Design review of a minibinder against the scabies mite MSS4-like protein

A tyrosine on a short helix, next to an exposed strand, marks this site on the guanine nucleotide exchange factor MSS4-like protein from Sarcoptes scabiei. All structures were computed, and each effect came from comparing predicted interfaces, with nothing measured.

Target: MAEPEEICEDPPLKFEVNDAGKNAINVYCKIPGCKSLVFLADCALLEQYERVLPIDKTETLVKRFWRIDNMYQFENVSFTQEADTKDGKIKYLACCDCEYGPIGFQDLDTKICYVACDRVCYADCSSR

Starting binder: QLSRLFLFIIIKRDGGSGHPRFKVKVKDENGNETELEDLPENFEEVKSRLNDPDREQLEEILKAILKQ

The predicted pose of the binder on its target:
């Protein structure tokens, strides 16, 4: 008897966090050939945080985010206009170079930014 | 009645050569966009047409630019 979906829904992290619990490596846009650097190593805390994102007109549950408390820590990102959601007012995040998105959101009450771990690429990905 | 403005923020690093890190745009309900490269003469009108979170965020960005 196999346990359903645990491996299929939350694959192991493809990267390590450093001693501060932050991303150990740079984070890039997921689109092949884009190479946009979203944020540098040591910028974002890994958090288990469940939020539904509108991916391809489908509400998709995302369970792991990079948390960035200061929007100025991004290297390249776009903040779109605000949206009203069930969980409050947010701005969606997207790649500023190729417009791929949503890659995450900013909570407009706290100003904290959350980047979905599985909607970005890491330095050891083949999409370089 | 004046239409509401929506704030779009682009953070982009141009290789660390001292180029601006921010680009800020406002868009109205009809899709008209204006990029804010300098403080326009109508800046107070722009601010009055933003909601409170966007106005606060615009002011913080401008403060950060002045400290660079």
């Amino acid at each position: 008897m196999a346990e359903p979906e645990e491996i299929c829904e939350d694959p192991p992290l493809k990267f390590e966090v450093n001693d501060a619990g932050k991303n150990a490596i740079n984070v890039y846009c997921k689109i092949p050939g884009c190479k946009s650097l979203v944020f540098l190593a040591d910028c974002a805390l890994l958090e288990q945080y469940e939020r539904v994102l509108p991916i391809d007109k489908t509400e998709t549950l995302v369970k792991r985010f990079w948390r960035i408390d200061n929007m100025y820590q991004f290297e390249n990102v776009s903040f779109t206009q605000e949206a009203d959601t069930k969980d409050g007012k947010i701005k969606y995040l997207a790649c500023c170079d190729c417009e791929y998105g949503p890659i995450g959101f900013q909570d407009l009450d706290t100003k904290i930014c959350y980047v979905a771990c599985d909607r970005v690429c890491y330095a050891d990905c083949s999409s370089r | 009645q004046l239409s509401r403005l929506f704030l779009f923020i682009i953070i982009k690093r141009d290789g660390g050569s001292g180029h601006p890190r921010f680009k800020v745009k406002v868009k109205d309900e009809n899709g008209n966009e204006t990029e804010l490269e300098d403080l326009p003469e109508n800046f107070e009108e722009v601010k009055s047409r933003l909601n409170d979170p966007d106005r606060e965020q615009l002011e913080e960005i401008l403060k950060a630019i002045l400290k660079q």

The binder had 68 residues, so every residue numbered above 68 here is the target's. Its first strand paired with the target backbone at Glu75, Val77 and Phe79, while its second helix reached Met71, Tyr72, Lys91 and Lys111. Each mutant was built on the baseline, the best design up to that point.

The first mutant combined P53L, E56Y and E60Y in the second helix. Pro53 had grazed Leu108 and Lys111, Glu56 had a salt bridge to Lys111, and Glu60 had brushed Tyr72. According to the prediction, the mutant was far worse at holding the target. It had no reliable pose, so blaming the removed charge pair or the added bulk would be conjecture.

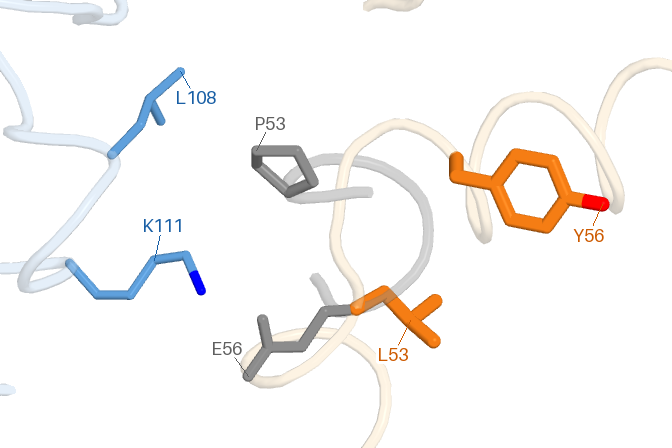
P53L and E56Y, overlaid on the earlier pose near Leu108 and Lys111, with old side chains gray, new ones orange and target residues blue. These views use one predicted model apiece and draw its polar contacts as dashes; a bond that most other predictions lack is treated as absent in the text.

Next came I11L, P20K and P53K. Ile11 had rested against Met71, Phe74, Val77 and Phe79, second-strand Pro20 had no lasting contact, and Pro53 only light ones. After these mutations, predicted affinity was higher, and the mutant became the baseline. Leu11 kept the backbone bond to Val77 and leaned on Tyr72 and Phe74. Lys20 bonded to the backbone of those two aromatics and paired with Glu75, while Lys53 paired with Asp109. Matching two target acids plausibly helped, although binder Gln57 lost its bond to Lys91.

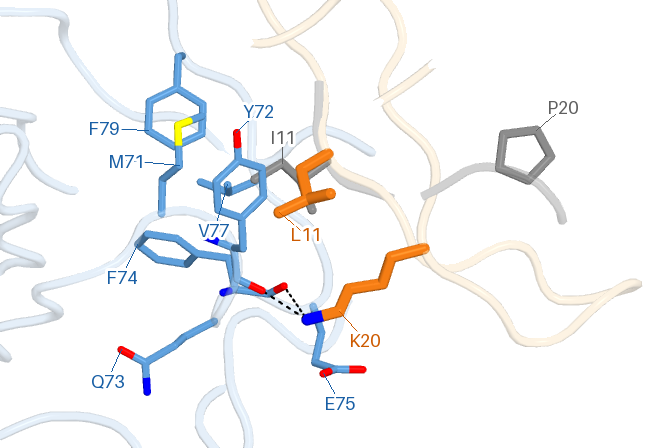
I11L and P20K beside Met71, Tyr72, Phe74 and Glu75.

L7M, L11F and R13K all lay in the first strand. Leu7 had a backbone bond to Lys91, Leu11 touched Tyr72 and Phe74, and Arg13 held Glu75 and Asn76. For this binder, the set was predicted to hinder binding. Phe11 added contact with Val77 and Lys13 kept Glu75, but the Asn76 bond disappeared, as did Lys20's links to the Phe74 backbone and the Glu75 charge. The larger ring may have disturbed this polar network.

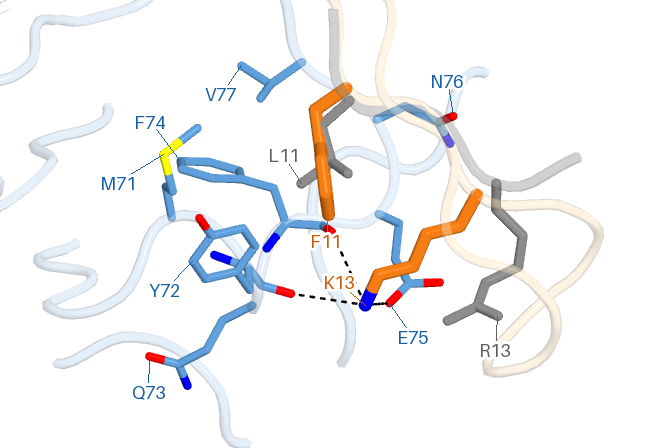
L11F and R13K near Tyr72, Phe74, Glu75 and Asn76.

L7Y, F8S and I9T replaced consecutive strand residues: Leu7, bonded to Lys91; Phe8, lying on Thr80 and Gln81; and Ile9, paired with Phe79. With them, the modelled binder gripped the target far worse and found no dependable pose. A polar threonine may suit the greasy Phe79 surface poorly, but it was not tested alone.

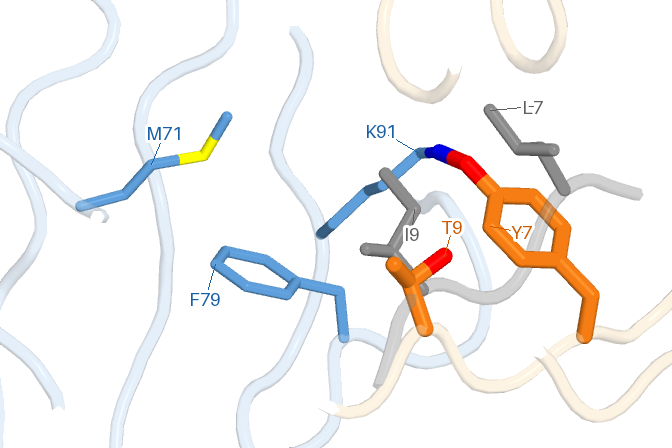
I9T and L7Y with Met71, Phe79 and Lys91.

L7S and K12S changed Leu7, with its bond to Lys91, and Lys12, which lay against Cys96 and paired with Asp97. Computed against the baseline, the outcome was strongly negative for binding. The pose shifted: Ser12 bonded to Asn76, Ser7 only skimmed Phe79, and the side-chain contacts of Ile9 with Phe79 and Leu11 with Phe74 were lost. Serine cannot replace lysine's reach or charge, which probably loosened the strand.

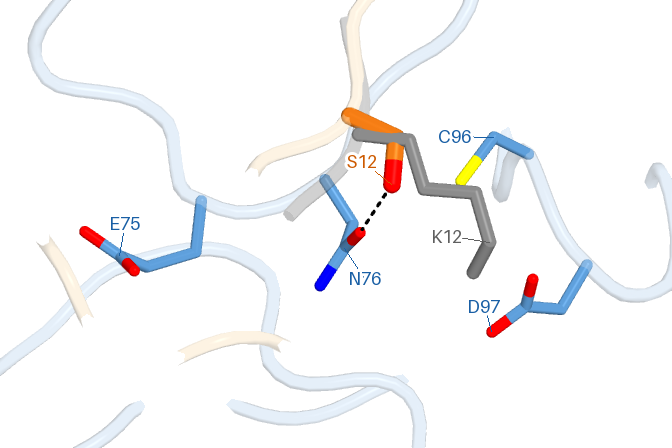
K12S among Glu75, Asn76, Cys96 and Asp97.

L2P altered a loop residue with no stable target contact, and I61V shortened a helix residue resting on Met71. As far as predicted binding went, the pair was beneficial and was carried forward. Pro2 stayed clear of the target, Val61 lightly touched Met71 and Tyr72, and the Glu56 salt bridge to Lys111, which had lapsed, returned. The smaller side chain may have let the helix settle.

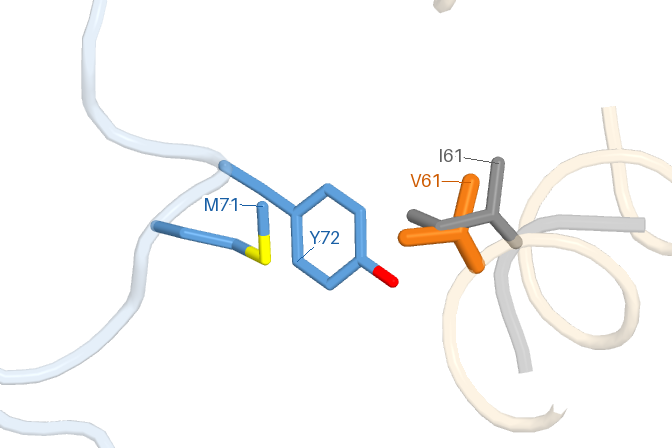
I61V next to Met71 and Tyr72.

I9M, F22Y and N51D affected Ile9 on Phe79, second-strand Phe22 on Tyr72, and loop residue Asn51, hydrogen-bonded to Glu82. The prediction made this mutant worse at holding the target. Met9 and Tyr22 kept their partners, and Met9 also reached Met71. Asp51 found Lys89 but sat close to Glu82, so repulsion in place of a hydrogen bond was a plausible cost.

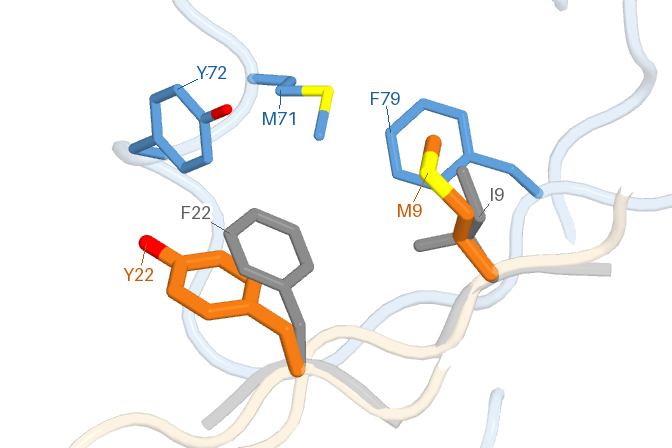
I9M and F22Y against Met71, Tyr72 and Phe79.

F8E, G16A and L36F followed. Phe8 had covered Thr80 and Gln81, while loop Gly16 and third-strand Leu36 had no regular target contact. Afterward the expected affinity was higher, making this the baseline. Glu8 lay against the same polar pair, so a ring was unnecessary there. Ala16 and Phe36 remained off the interface, and the contacts did not explain the gain.

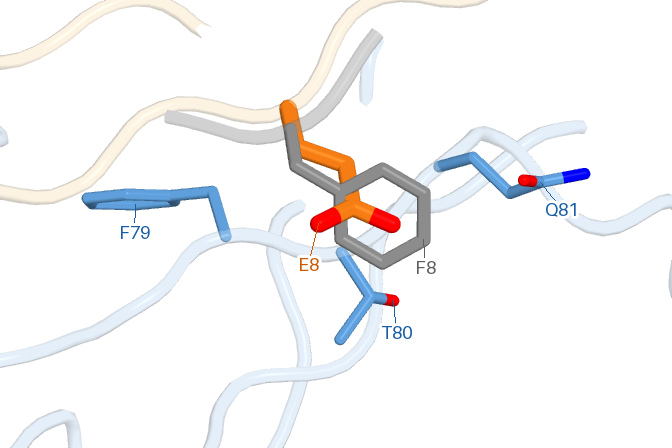
F8E beside Phe79, Thr80 and Gln81.

L5N and P40V changed loop residues away from the target, and Q57E changed a helix residue then bonded to Lys91 and Gln106. Together they were predicted to hinder binding severely. Glu57 paired with Lys91 but lost Gln106 and approached the like-charged Glu82. The Asn51 bond to Glu82 and Leu11's contact with Phe74 also went. Crowded acids may have contributed, as may the altered loops.

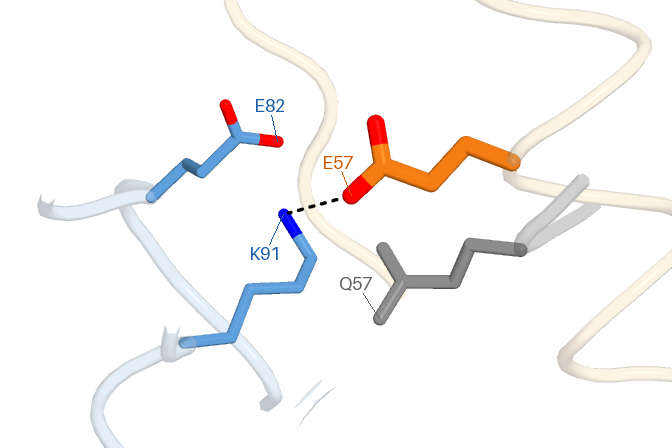
Q57E near Glu82 and Lys91, with the old binder overlaid on the new pose.

L11A, K27R and K53E replaced Leu11 on Tyr72 and Phe74, second-strand Lys27 at the fringe of Gln81, and Lys53 on Leu108 and Asp109. This binder gripped the target worse in the model. Ala11 retained only its backbone bond, Arg27 made no lasting contact, and Glu53 turned to Lys89. Both the lost hydrophobic contact and the charge reversal near Asp109 were likely costs.

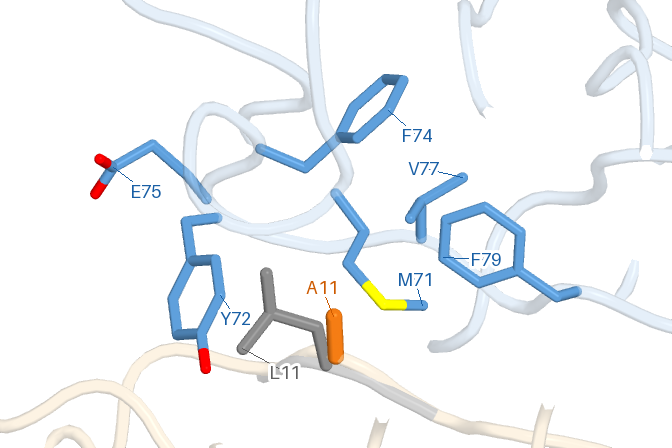
L11A facing Met71, Tyr72, Phe74, Val77 and Phe79.

In I10V, L11F and E56L, Ile10 had skimmed Val77, Ser78 and Cys96, Leu11 had met Tyr72 and Phe74, and Glu56 had paired with Lys111. The computed comparison came out negative for binding. Val10 settled on Cys96, and Phe11 spread over Met71, Tyr72, Val77 and Phe79 while leaving Phe74. Leu56 lost Lys111, and broader hydrophobic contact apparently did not compensate.

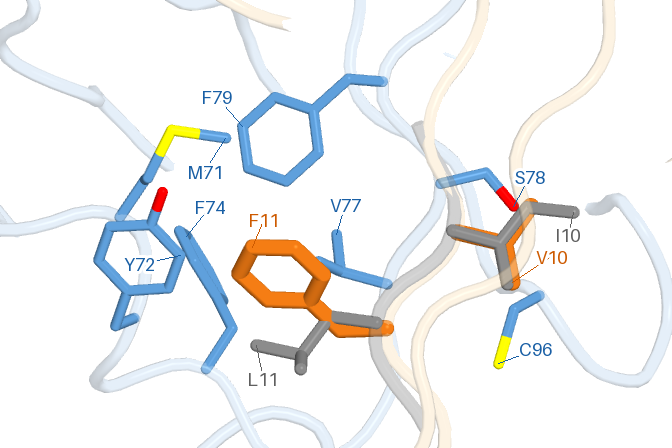
L11F and I10V with Met71, Tyr72, Val77, Phe79 and Cys96.

F6K, Q57E and L66R changed first-strand Phe6 on Gln81, Gln57 at Lys91 and Gln106, and Leu66, a helix residue off the interface. For predicted binding, they were strongly detrimental. Glu57 again paired with Lys91, but neither Lys6 nor Glu8 held Gln81, and the Glu56 salt bridge broke. Arg66 made no contact. Losing the cover over Gln81 may have loosened that end of the strand.

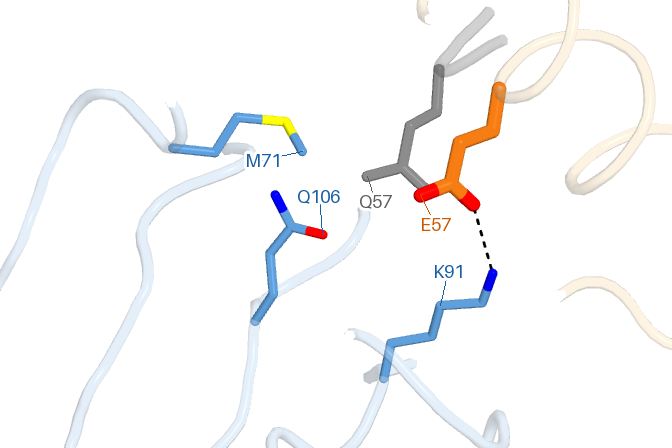
Q57E with Met71, Lys91 and Gln106.

L7E, K12I and K20Y replaced the residues that engaged Lys91, Asp97 and Glu75, respectively. By the prediction, the mutant held the target far worse. No trustworthy pose emerged, though removing two lysines that faced target acids was a reasonable suspect.

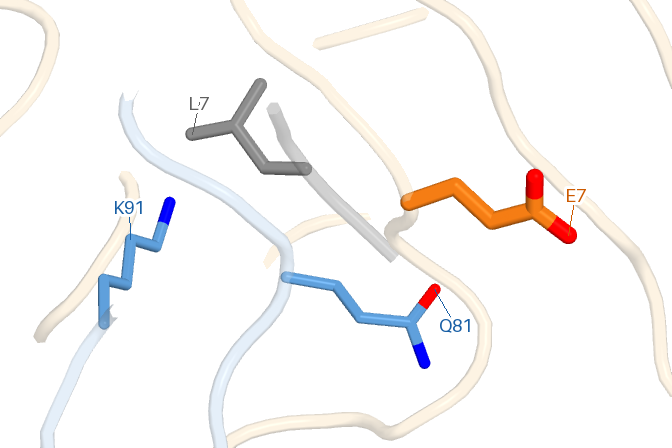
L7E, overlaid on the earlier pose, near Gln81 and Lys91.

K27L and E56T changed Lys27, which brushed Gln81, and Glu56, the partner of Lys111. Predicted affinity was lower after them. Neither new residue kept a stable target contact. Since Lys27 had touched so little, the missing salt bridge seemed the likelier cause.

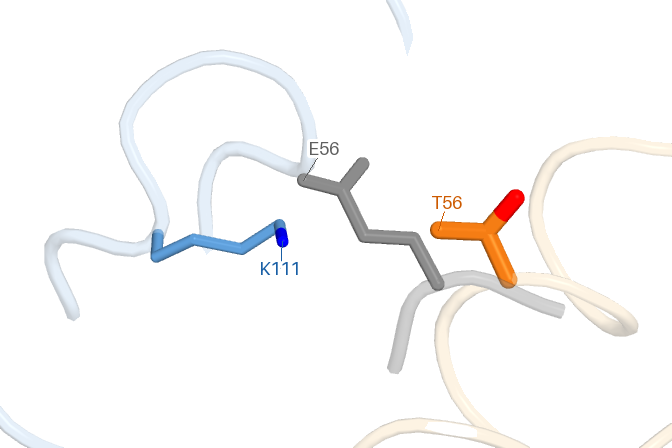
E56T opposite Lys111.

K20L, F22A and Q57E replaced Lys20 at Glu75 and the neighboring backbone, Phe22 on Met71 and Tyr72, and Gln57 at Lys91 and Gln106. The set was roughly binding-neutral in the model, and the baseline stayed. Ala22 lost contact, but Leu20 took up Tyr72, Leu11 moved onto Met71, Val77 and Phe79, and Glu57 paired with Lys91. This repacking may have offset the losses, and Q57E was evidently not always costly.

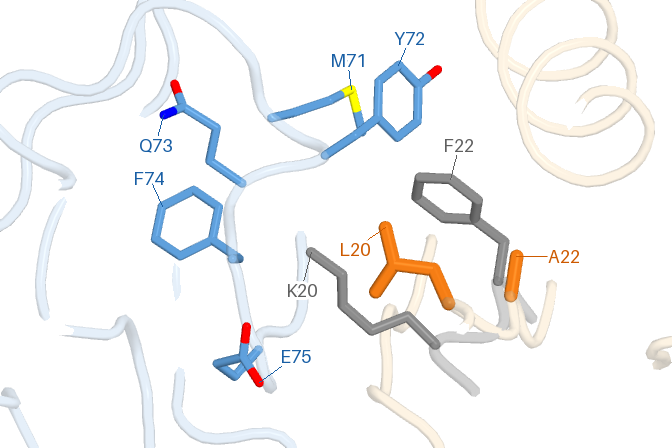
K20L and F22A around Met71, Tyr72, Phe74 and Glu75.

K27I and S48A changed Lys27 at the edge of Gln81 and Ser48, a first-helix residue without regular target contact. With them, the predicted grip was about the same, and neither was kept. Ile27 still only brushed Gln81 and Ala48 stayed clear, consistent with both being peripheral.

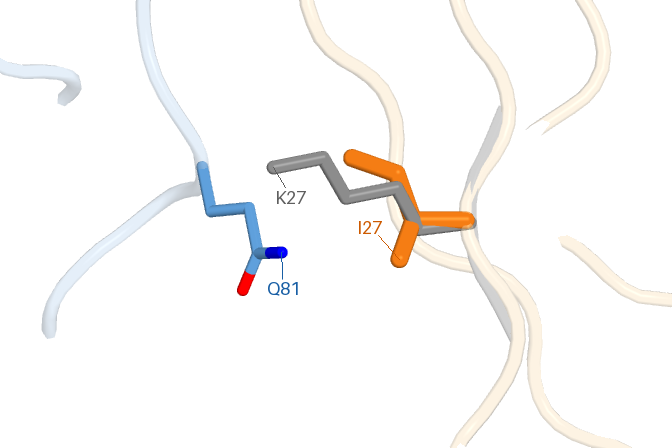
K27I beside Gln81.

The best design carried L2P, F8E, I11L, G16A, P20K, L36F, P53K and I61V. It was predicted to bind far better than the start, with a confidently modelled interface.

Final binder: QPSRLFLEIILKRDGASGHKRFKVKVKDENGNETEFEDLPENFEEVKSRLNDKDREQLEEVLKAILKQ

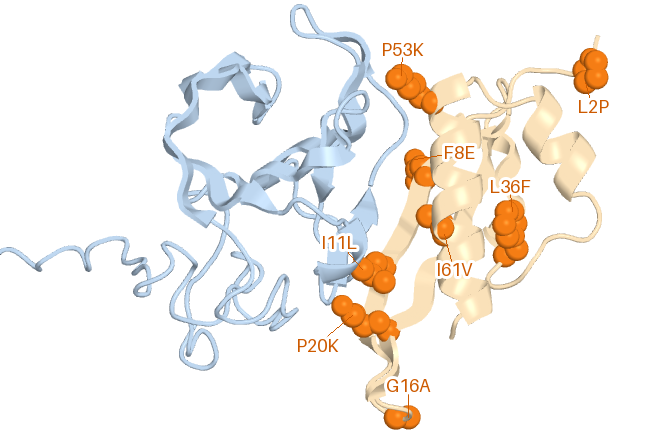
The final complex, with the target pale blue, the binder pale orange and side chains that differ from the start as orange spheres.

The predictions favored a binder strand paired with Glu75, Val77 and Phe79 through positions 13, 11 and 9, with medium aliphatic side chains at 9 and 11 facing the hydrophobic patch. Phe22, Val61 and Ala64 completed the cover of Met71 and Tyr72, and Phe6 lay over Gln81, while position 8 accepted glutamate. Around that core, they favored complementary charges: Lys12 for Asp97, Arg13 and Lys20 for Glu75, Lys53 for Asp109, Asp54 for Lys91 and Glu56 for Lys111. Neutral amides suited 51 and, less certainly, 57.

The predictions argued against alanine or phenylalanine at 11, removing the charge at 12 or 56, and adding acids near Glu82. Every mutant that changed Leu7 also lost ground. Because mutations always came in groups, these preferences remained inferences.